# Side-chain replacements in a nanobody against a bacterial anti-sigma factor antagonist

The nanobody covers a surface of the anti-sigma factor antagonist where helices meet loops. The helices present a largely hydrophobic patch with acidic residues nearby, while the loops offer hydroxyl groups, charged side chains and exposed backbone.

Target sequence: MEIKKTKDTGKLTIDIDGRLDTTTAPQLEKELGEQLNGVTELVFDLEKLEYISSAGLRVLLSAQKTMNKQGKMVVKNANEAVMEIFDVTGFVDILNIEGA

Starting nanobody sequence: QLQLVESGGGLVQAGGSLRLSCTASGSYNRIGWFRQGPGKEREFVAYITSWNHRTYYADSVKGRFTISRDNAKNTLYLQMNSLKSEDTAVYYCAAYVIPDRRLELVWGKGTRVTVSS

Predicted structure:
């Protein structure tokens, strides 16, 4: 899993390449813990995300809860497999998914 | 490995009530009930999501059936009221899990419900 961060004046964009699972989710959690201070707009660009497990969903939920307090969070470019996971779990009702 | 064990099926008169139980051995992301009547395909009855606790029902059971769960016992319930002969079926507990490999759907063995006229 590779994470690319782009930060511009209170906006943080996270590009995730690979898989969010129990072995990789802790890296994303650590990055978010270090980077969200002062962020009012958080964007997850999931174009290169192949799969997300329950461990990855917990990290997204935690980020959404944080952003509910300080701004907004948008998830975009999820592939069909990831969107199916969001749908069956009810995350489509939790997340602001662009293009949904 | 998640296992689902249903109980509470039986014979009941039309207009009566029955409560089904499903005990899960582990965690899941969505859990619900399906049923298969004589000579019919398996059909959705109800489910509940674990993340936001929303419930969903098939039109044929809305207002008569209630899905609920007891998190302390890791047990799913289906309260079935105003039962009709059309509700006669084998009822299955099913859960979606999202392990590191792929999205999976796990089924129980089923419990038979017979509604007599």
């Amino acid at each position: 899993m590779e994470i690319k961060k782009t930060k511009d004046t209170g906006k943080l964009t996270i590009d995730i390449d690979g898989r969010l699972d129990t072995t990789t989710a802790p890296q994303l959690e650590k990055e978010l813990g270090e980077q969200l201070n002062g962020v009012t707009e958080l964007v997850f660009d999931l174009e290169k995300l192949e799969y997300i497990s329950s461990a990855g969903l917990r990290v997204l939920l935690s980020a959404q809860k944080t952003m509910n307090k300080q701004g907004k969070m948008v998830v975009k470019n999820a592939n069909e497999a990831v969107m199916e996971i969001f749908d069956v779990t009810g995350f489509v009702d939790i997340l602001n998914i662009e293009g949904a | 490995q998640l296992q689902l064990v249903e109980s509470g099926g039986g014979l009941v008169q039309a207009g009566g009530s029955l409560r089904l139980s499903c005990t899960a051995s582990g965690s899941y992301n969505r859990i619900g009930w399906f049923r298969q009547g004589p000579g019919k395909e398996r059909e959705f009855v109800a489910y509940i999501t674990s993340w936001n606790h929303r419930t969903y029902y098939a039109d044929s059971v809305k207002g008569r059936f209630t899905i609920s769960r007891d998190n302390a016992k890791n047990t799913l319930y289906l309260q079935m009221n105003s039962l009709k002969s059309e509700d006669t079926a084998v009822y299955y507990c099913a859960a979606y899990v999202i392990p590191d490999r792929r999205l999976e759907l796990v089924w129980g063995k089923g419990t038979r419900v017979t509604v007599s006229s």

All structures and outcomes are computed rather than measured, with each effect judged by comparing predicted interfaces. Each variant is made from and compared with the parent sequence, the best design up to that point. Numbering is sequential along each chain and follows no antibody scheme.

## W51Q and L103Y

Predicted binding is far weaker with W51Q and L103Y. In the parent sequence, binder W51 in CDR2 lies against target S54, L57, R58, L61, T89 and F91, while binder L103 in CDR3 meets target E84 and V88. The variant cannot be placed reliably on the target. A polar glutamine probably suits this hydrophobic patch poorly, but the two effects cannot be separated.

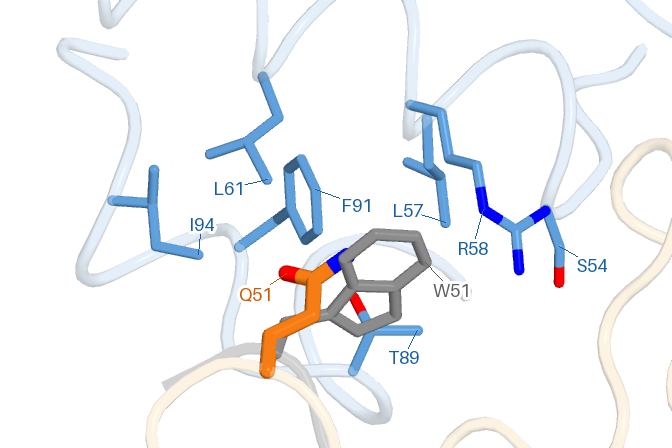
W51Q laid onto the parent pose, with the old side chain gray, the new one orange, and target residues including L57, L61 and F91 blue. Throughout, dashed lines are the polar contacts of just the one model drawn; a bond that most other predictions lack is treated as absent in the text.

## I98Y

The calculation strongly disfavors I98Y. Binder I98, in CDR3, rests against target S53, I85 and T89, and its backbone hydrogen-bonds to target S54. With tyrosine, no dependable binding mode emerges. The long, rigid ring may not fit where the two backbones approach so closely.

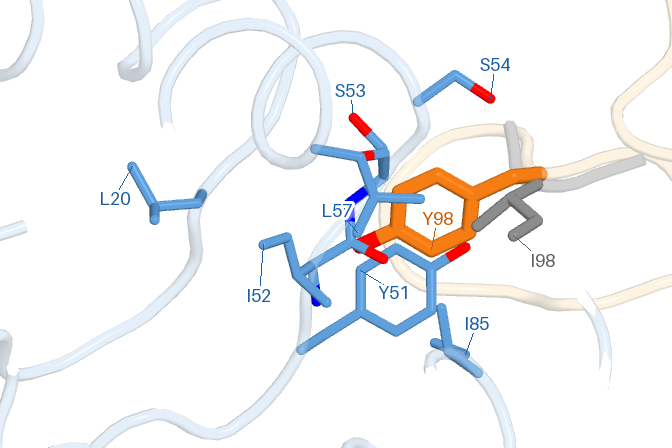
I98Y laid onto the parent pose, near target S53, S54 and I85.

## N29V and R102H

Together, N29V and R102H give stronger predicted binding, and both enter the parent sequence. In CDR1, binder V29 gives up the asparagine's hydrogen bond to target S54 but stays against target T89. Binder H102 keeps the backbone hydrogen bond to target Y51, while binder I98 loses touch with target T89. These contacts do not explain the gain, and neither replacement can be credited from this variant alone.

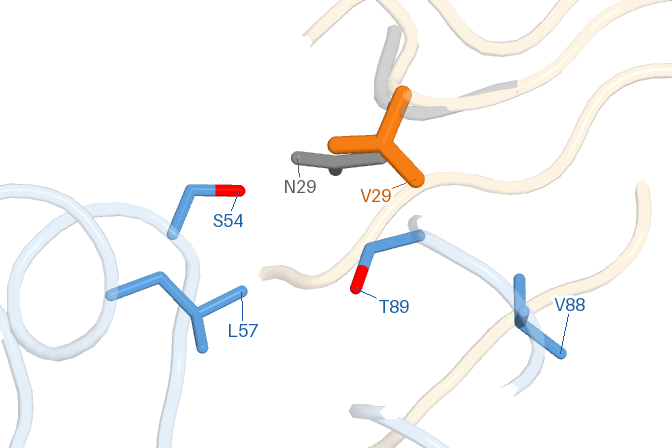
N29V beside target S54, L57, V88 and T89.

## W51F and Y96D

The pair W51F and Y96D is heavily disfavored by the calculation. Binder W51 had covered target L57, R58, L61 and F91, and binder Y96 had leaned on target V88; the variant has no well-defined position. Phenylalanine offers less surface than tryptophan, and aspartate brings a charge toward a nonpolar side chain. Either could be responsible.

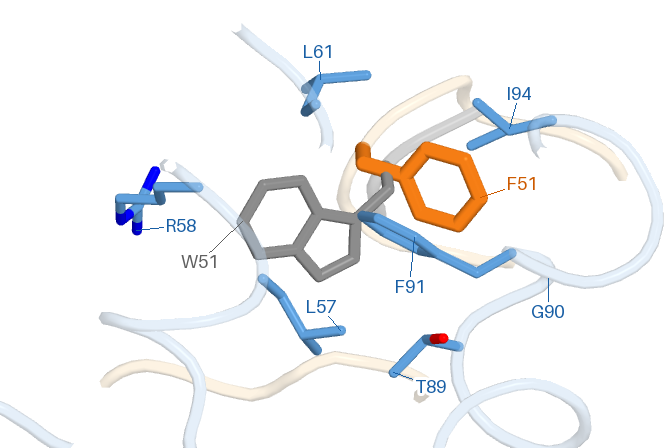
W51F superimposed on the parent pose, among target L57, R58, L61 and F91.

## R30H

R30H makes predicted binding much weaker. Binder R30, in CDR1, lies against target V88, and with histidine the arrangement of the complex becomes uncertain. Arginine can pack through its flexible hydrocarbon stem, a role that a short ring may be unable to fill.

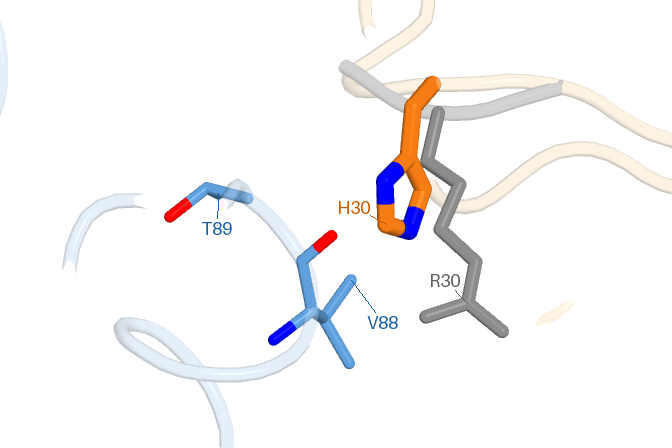
R30H laid onto the parent pose, beside target V88 and T89.

## I98L

I98L is favored by the calculation and is carried forward. Binder L98 retains the isoleucine's contacts with target Y51, S53 and I85, along with the backbone hydrogen bonds to target S54. It also packs against target S54 and L57. Leucine is the same size as isoleucine but branches farther from the backbone, which probably lets it reach the helix without crowding the site.

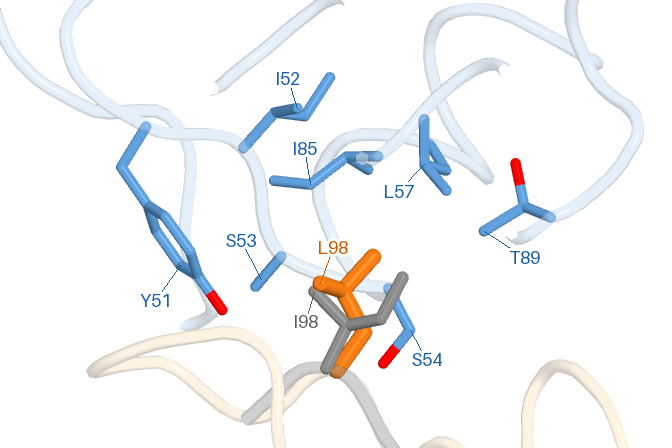
I98L among target Y51, S53, S54, L57 and I85.

## R30W

With R30W, predicted binding is far weaker. The arginine that met target V88 is gone, and the nanobody finds no reliable orientation. Since a large ring fares as poorly as the smaller histidine, the site seems to depend on arginine's flexibility or charged tip more than on bulk.

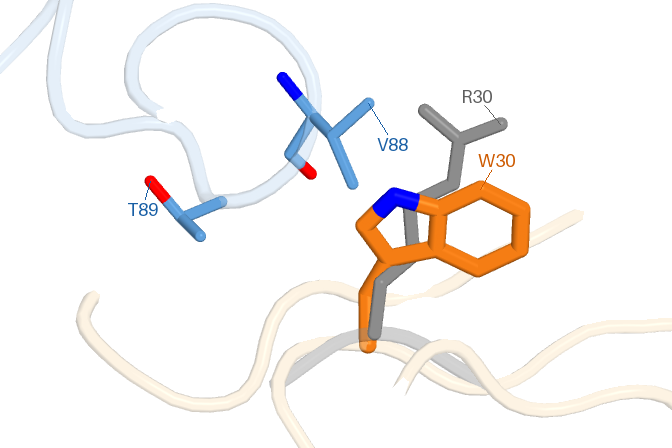
R30W superimposed on the parent pose, near target V88 and T89.

## R54P and L98Y

Combining R54P with L98Y is strongly disfavored by the calculation. Proline removes the side chain through which binder R54 forms a salt bridge with target D93, and tyrosine replaces the leucine fitted against target L57 and I85. No trustworthy complex results. Tyrosine at binder position 98 was already damaging alone, so the cost of the proline is unknown.

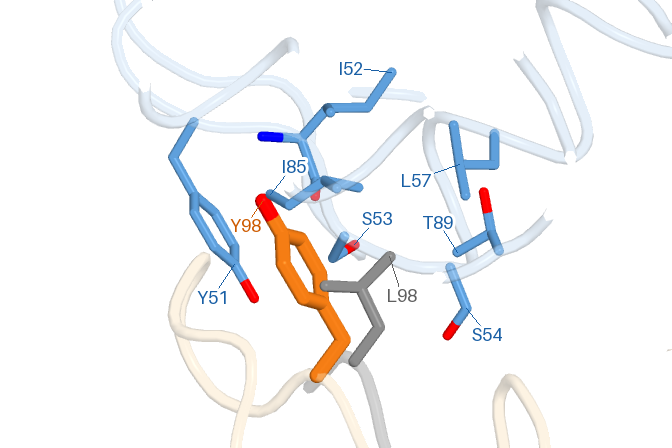
L98Y laid onto the parent pose, near target S54, L57 and I85.

## W51L

On its own, W51L leaves predicted binding much weaker. Binder W51 contacts target L57, R58 and F91 in the parent sequence, whereas the leucine variant cannot be positioned with any certainty. Hydrophobicity alone appears insufficient here, and the broad indole ring is probably needed to span the patch.

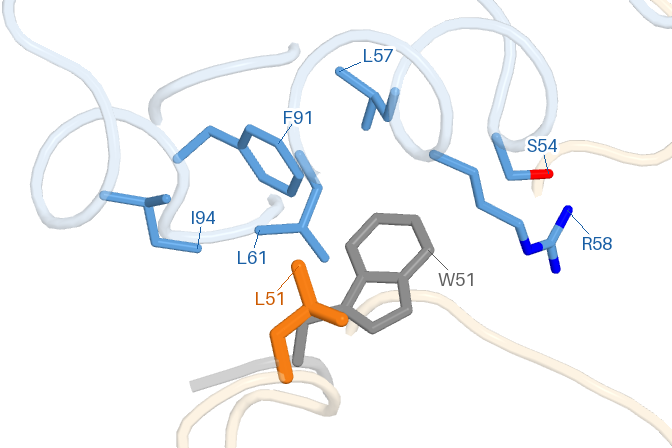
W51L overlaid on the parent pose, facing target L57, R58 and F91.

## P99S

Predicted binding is essentially unchanged by P99S, which is not kept. Binder S99, in CDR3, makes the same backbone hydrogen bond to target Y51 as proline. Neighboring binder L98 loses its contact with target Y51 and its bond to the backbone of target S54, without evident cost.

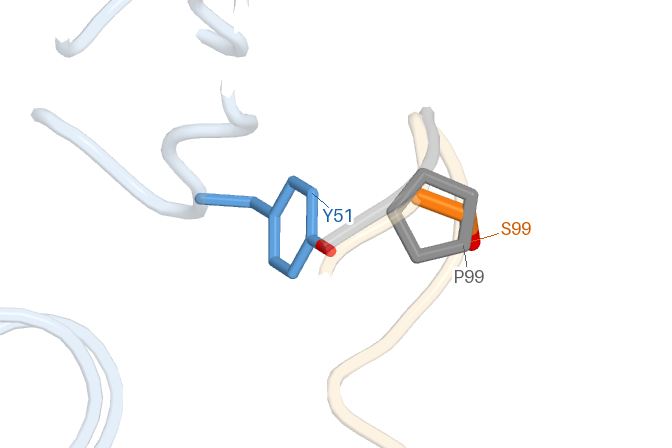
P99S next to target Y51.

## P99T

The calculation is indifferent to P99T, so proline stays. The backbone bond to target Y51 persists, and binder L98 loses the same contacts as in the serine variant. Binder position 99 seems to act through its main chain, which would explain why these small side chains are interchangeable.

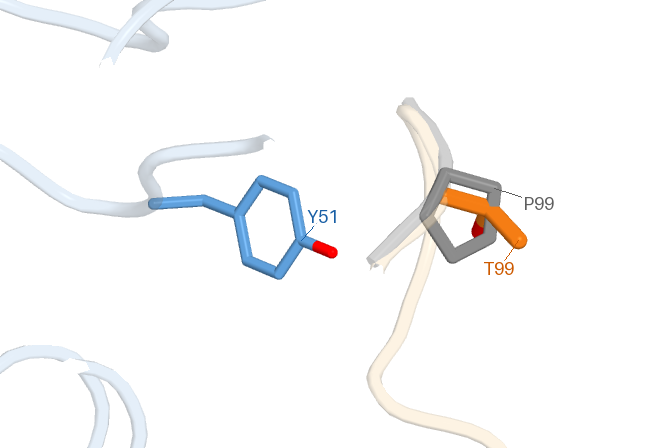
P99T next to target Y51.

## T49I

Predicted binding is stronger with T49I, which joins the parent sequence. Binder I49, in CDR2, sits against target T89 as threonine did, and the new contacts arise elsewhere. Binder R30 now hydrogen-bonds to the backbone of target V88, while binder W51 bonds to the backbone of target T89 and reaches target I94. Exchanging a hydroxyl for a larger nonpolar group may seat these neighbors better on the helix.

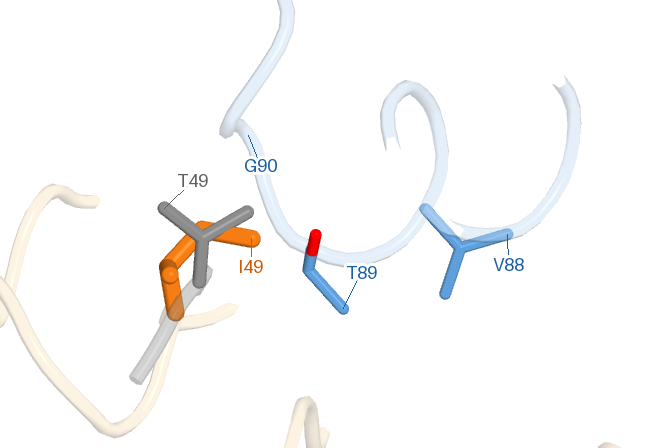
T49I beside target V88, T89 and G90.

## D100E

D100E is disfavored by the calculation. Binder D100, in CDR3, hydrogen-bonds to target R19, T22 and S53 and lies against target D21 despite their like charges. Glutamate keeps the bonds to R19 and T22 and remains near the charge of D21, but loses the S53 bond and the D21 packing. Binder R30 and L98 also lose their bonds to the target backbone. The extra methylene probably makes the side chain too long for this polar site.

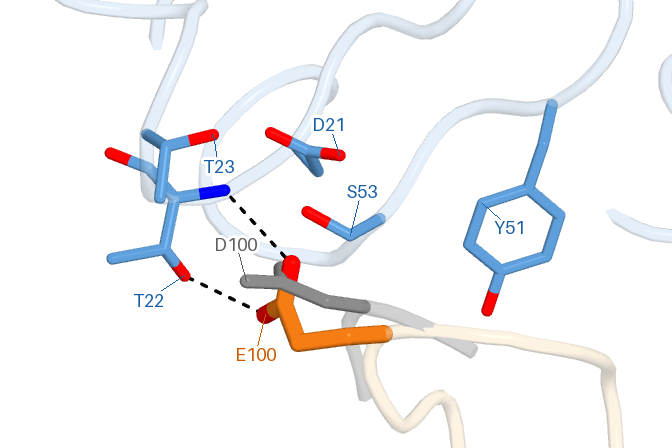
D100E among target D21, T22, T23 and S53.

## H53G and H102R

H53G with H102R leaves predicted binding about level, and neither is retained. Binder position 53 makes no consistent target contact as histidine or glycine. Binder H102 only grazes target Y51 in the current parent sequence, whereas R102 forms a backbone hydrogen bond to it. Meanwhile, binder R30 loses its bond to target V88.

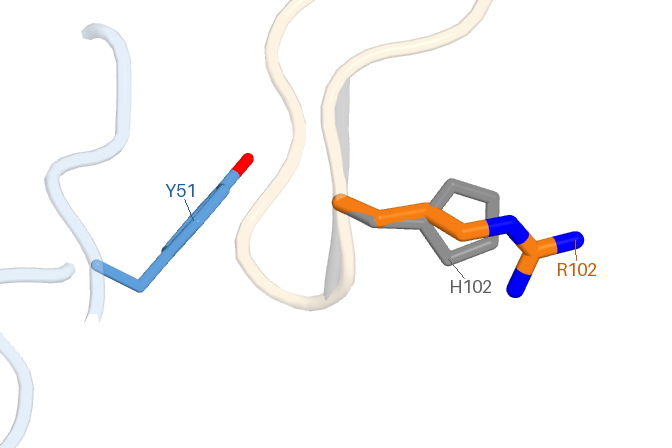
H102R, from the paired variant, beside target Y51.

## Y56V

Y56V is neutral in the calculation, and tyrosine remains. Binder Y56 hydrogen-bonds to target D93 in the starting design but now makes only marginal contact, and valine has no lasting contact with the target. There is apparently little left to lose at this position.

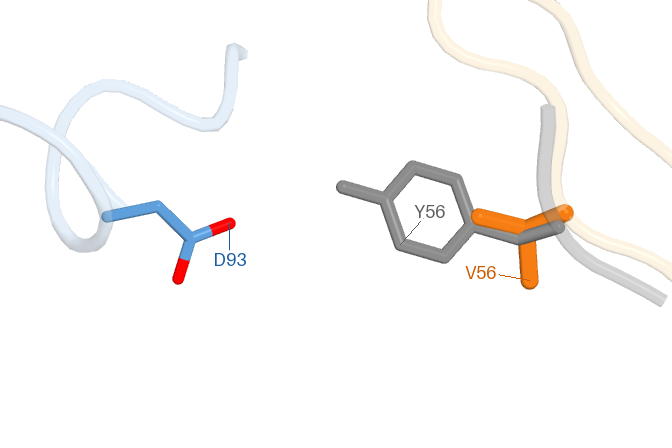
Y56V near target D93.

## H102R

Taken alone, H102R makes no appreciable difference to predicted binding and is not adopted. The backbone bond to target Y51 again appears, and the bond from binder R30 to target V88 again disappears. Because this restores the starting residue without penalty, it suggests that N29V supplied the earlier joint gain, although the surrounding sequence has since changed.

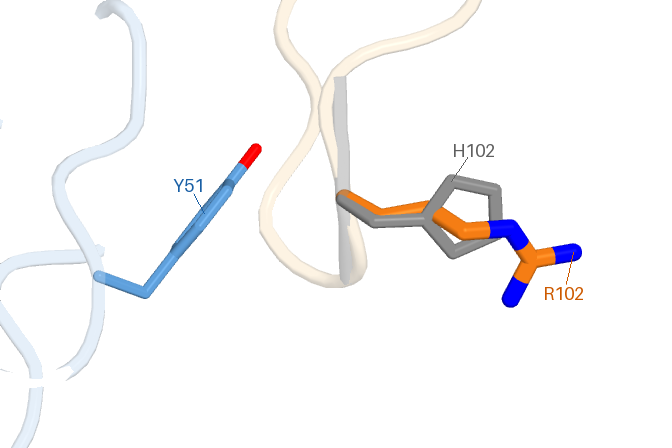
H102R as a single replacement beside target Y51.

## W51L and D100V

Predicted binding is far weaker when W51L accompanies D100V. Binder L51 still touches target F91 and I94 but loses target L61 and the bond to the T89 backbone. Binder V100 keeps only its backbone bond to target R19, having no carboxylate to engage target T22 and S53. Binder R30 and L98 lose their hydrogen bonds too, and a new contact between binder I49 and target G90 does not compensate. Both replacements plausibly contribute, though only W51L has been examined alone.

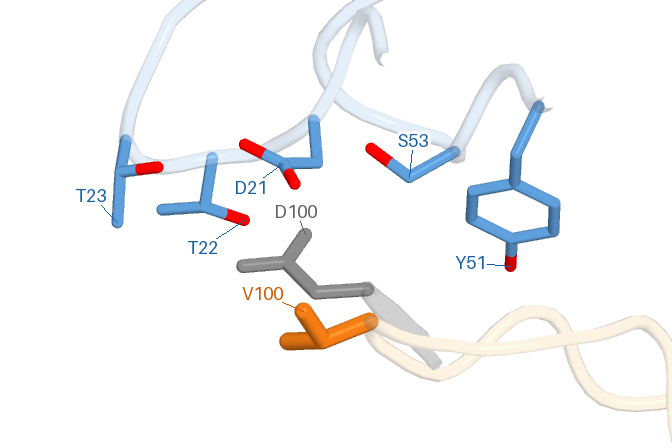
D100V among target D21, T22, T23 and S53.

## H102F

The calculation neither favors nor disfavors H102F, so the parent sequence stands. Binder F102 makes a backbone hydrogen bond to target Y51, which histidine only brushes. Arginine, histidine and phenylalanine perform alike here, probably because the interaction runs through the main chain.

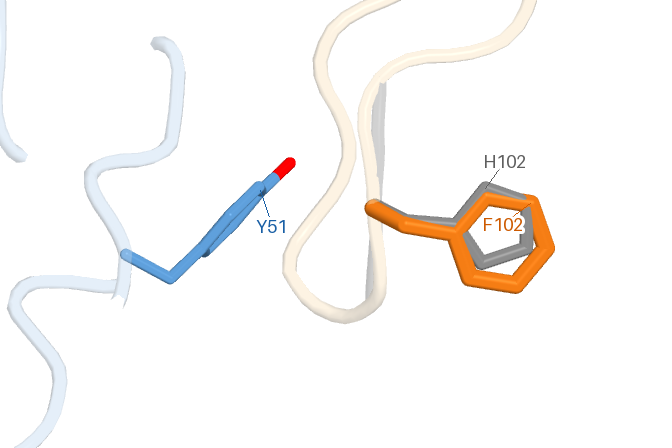
H102F beside target Y51.

## The resulting design and the target's preferences

The best design carries N29V, T49I, I98L and R102H. Its interface is modelled with confidence, and its predicted binding is far stronger than that of the starting design.

Final nanobody sequence: QLQLVESGGGLVQAGGSLRLSCTASGSYVRIGWFRQGPGKEREFVAYIISWNHRTYYADSVKGRFTISRDNAKNTLYLQMNSLKSEDTAVYYCAAYVLPDRHLELVWGKGTRVTVSS

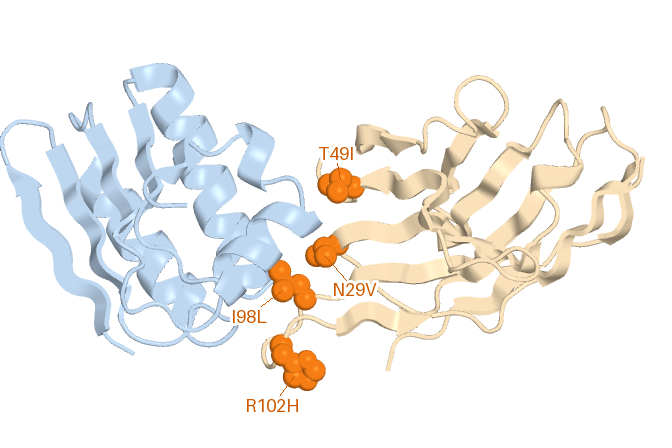
The final complex, with the target pale blue, the binder pale orange, and side chains that differ from the start as orange spheres.

On the target's helices, the predictions favor closely fitted hydrophobic side chains. Tryptophan at binder position 51 covers target L61, F91 and I94 while bonding to the backbone of T89. Leucine at binder position 98 reaches target L57 and I85 and preserves the backbone pairing with target S54. Against target T89, the preference is for branched nonpolar residues: isoleucine at binder position 49 and, less certainly, valine at 29.

Among polar residues, the predictions favor arginine at binder position 30, against target V88, and the short aspartate at 100, bonded to target T22 and S53. Binder R54 pairs with target D93, binder Y96 meets target V88, and binder L103 meets target E84 and I85, but their individual importance is unresolved because none was replaced alone.

Binder positions 53, 56, 99 and 102 tolerate the replacements examined. The changes to avoid, according to the calculation, are a smaller side chain at 51, histidine or tryptophan at 30, tyrosine at 98 and a longer acid at 100.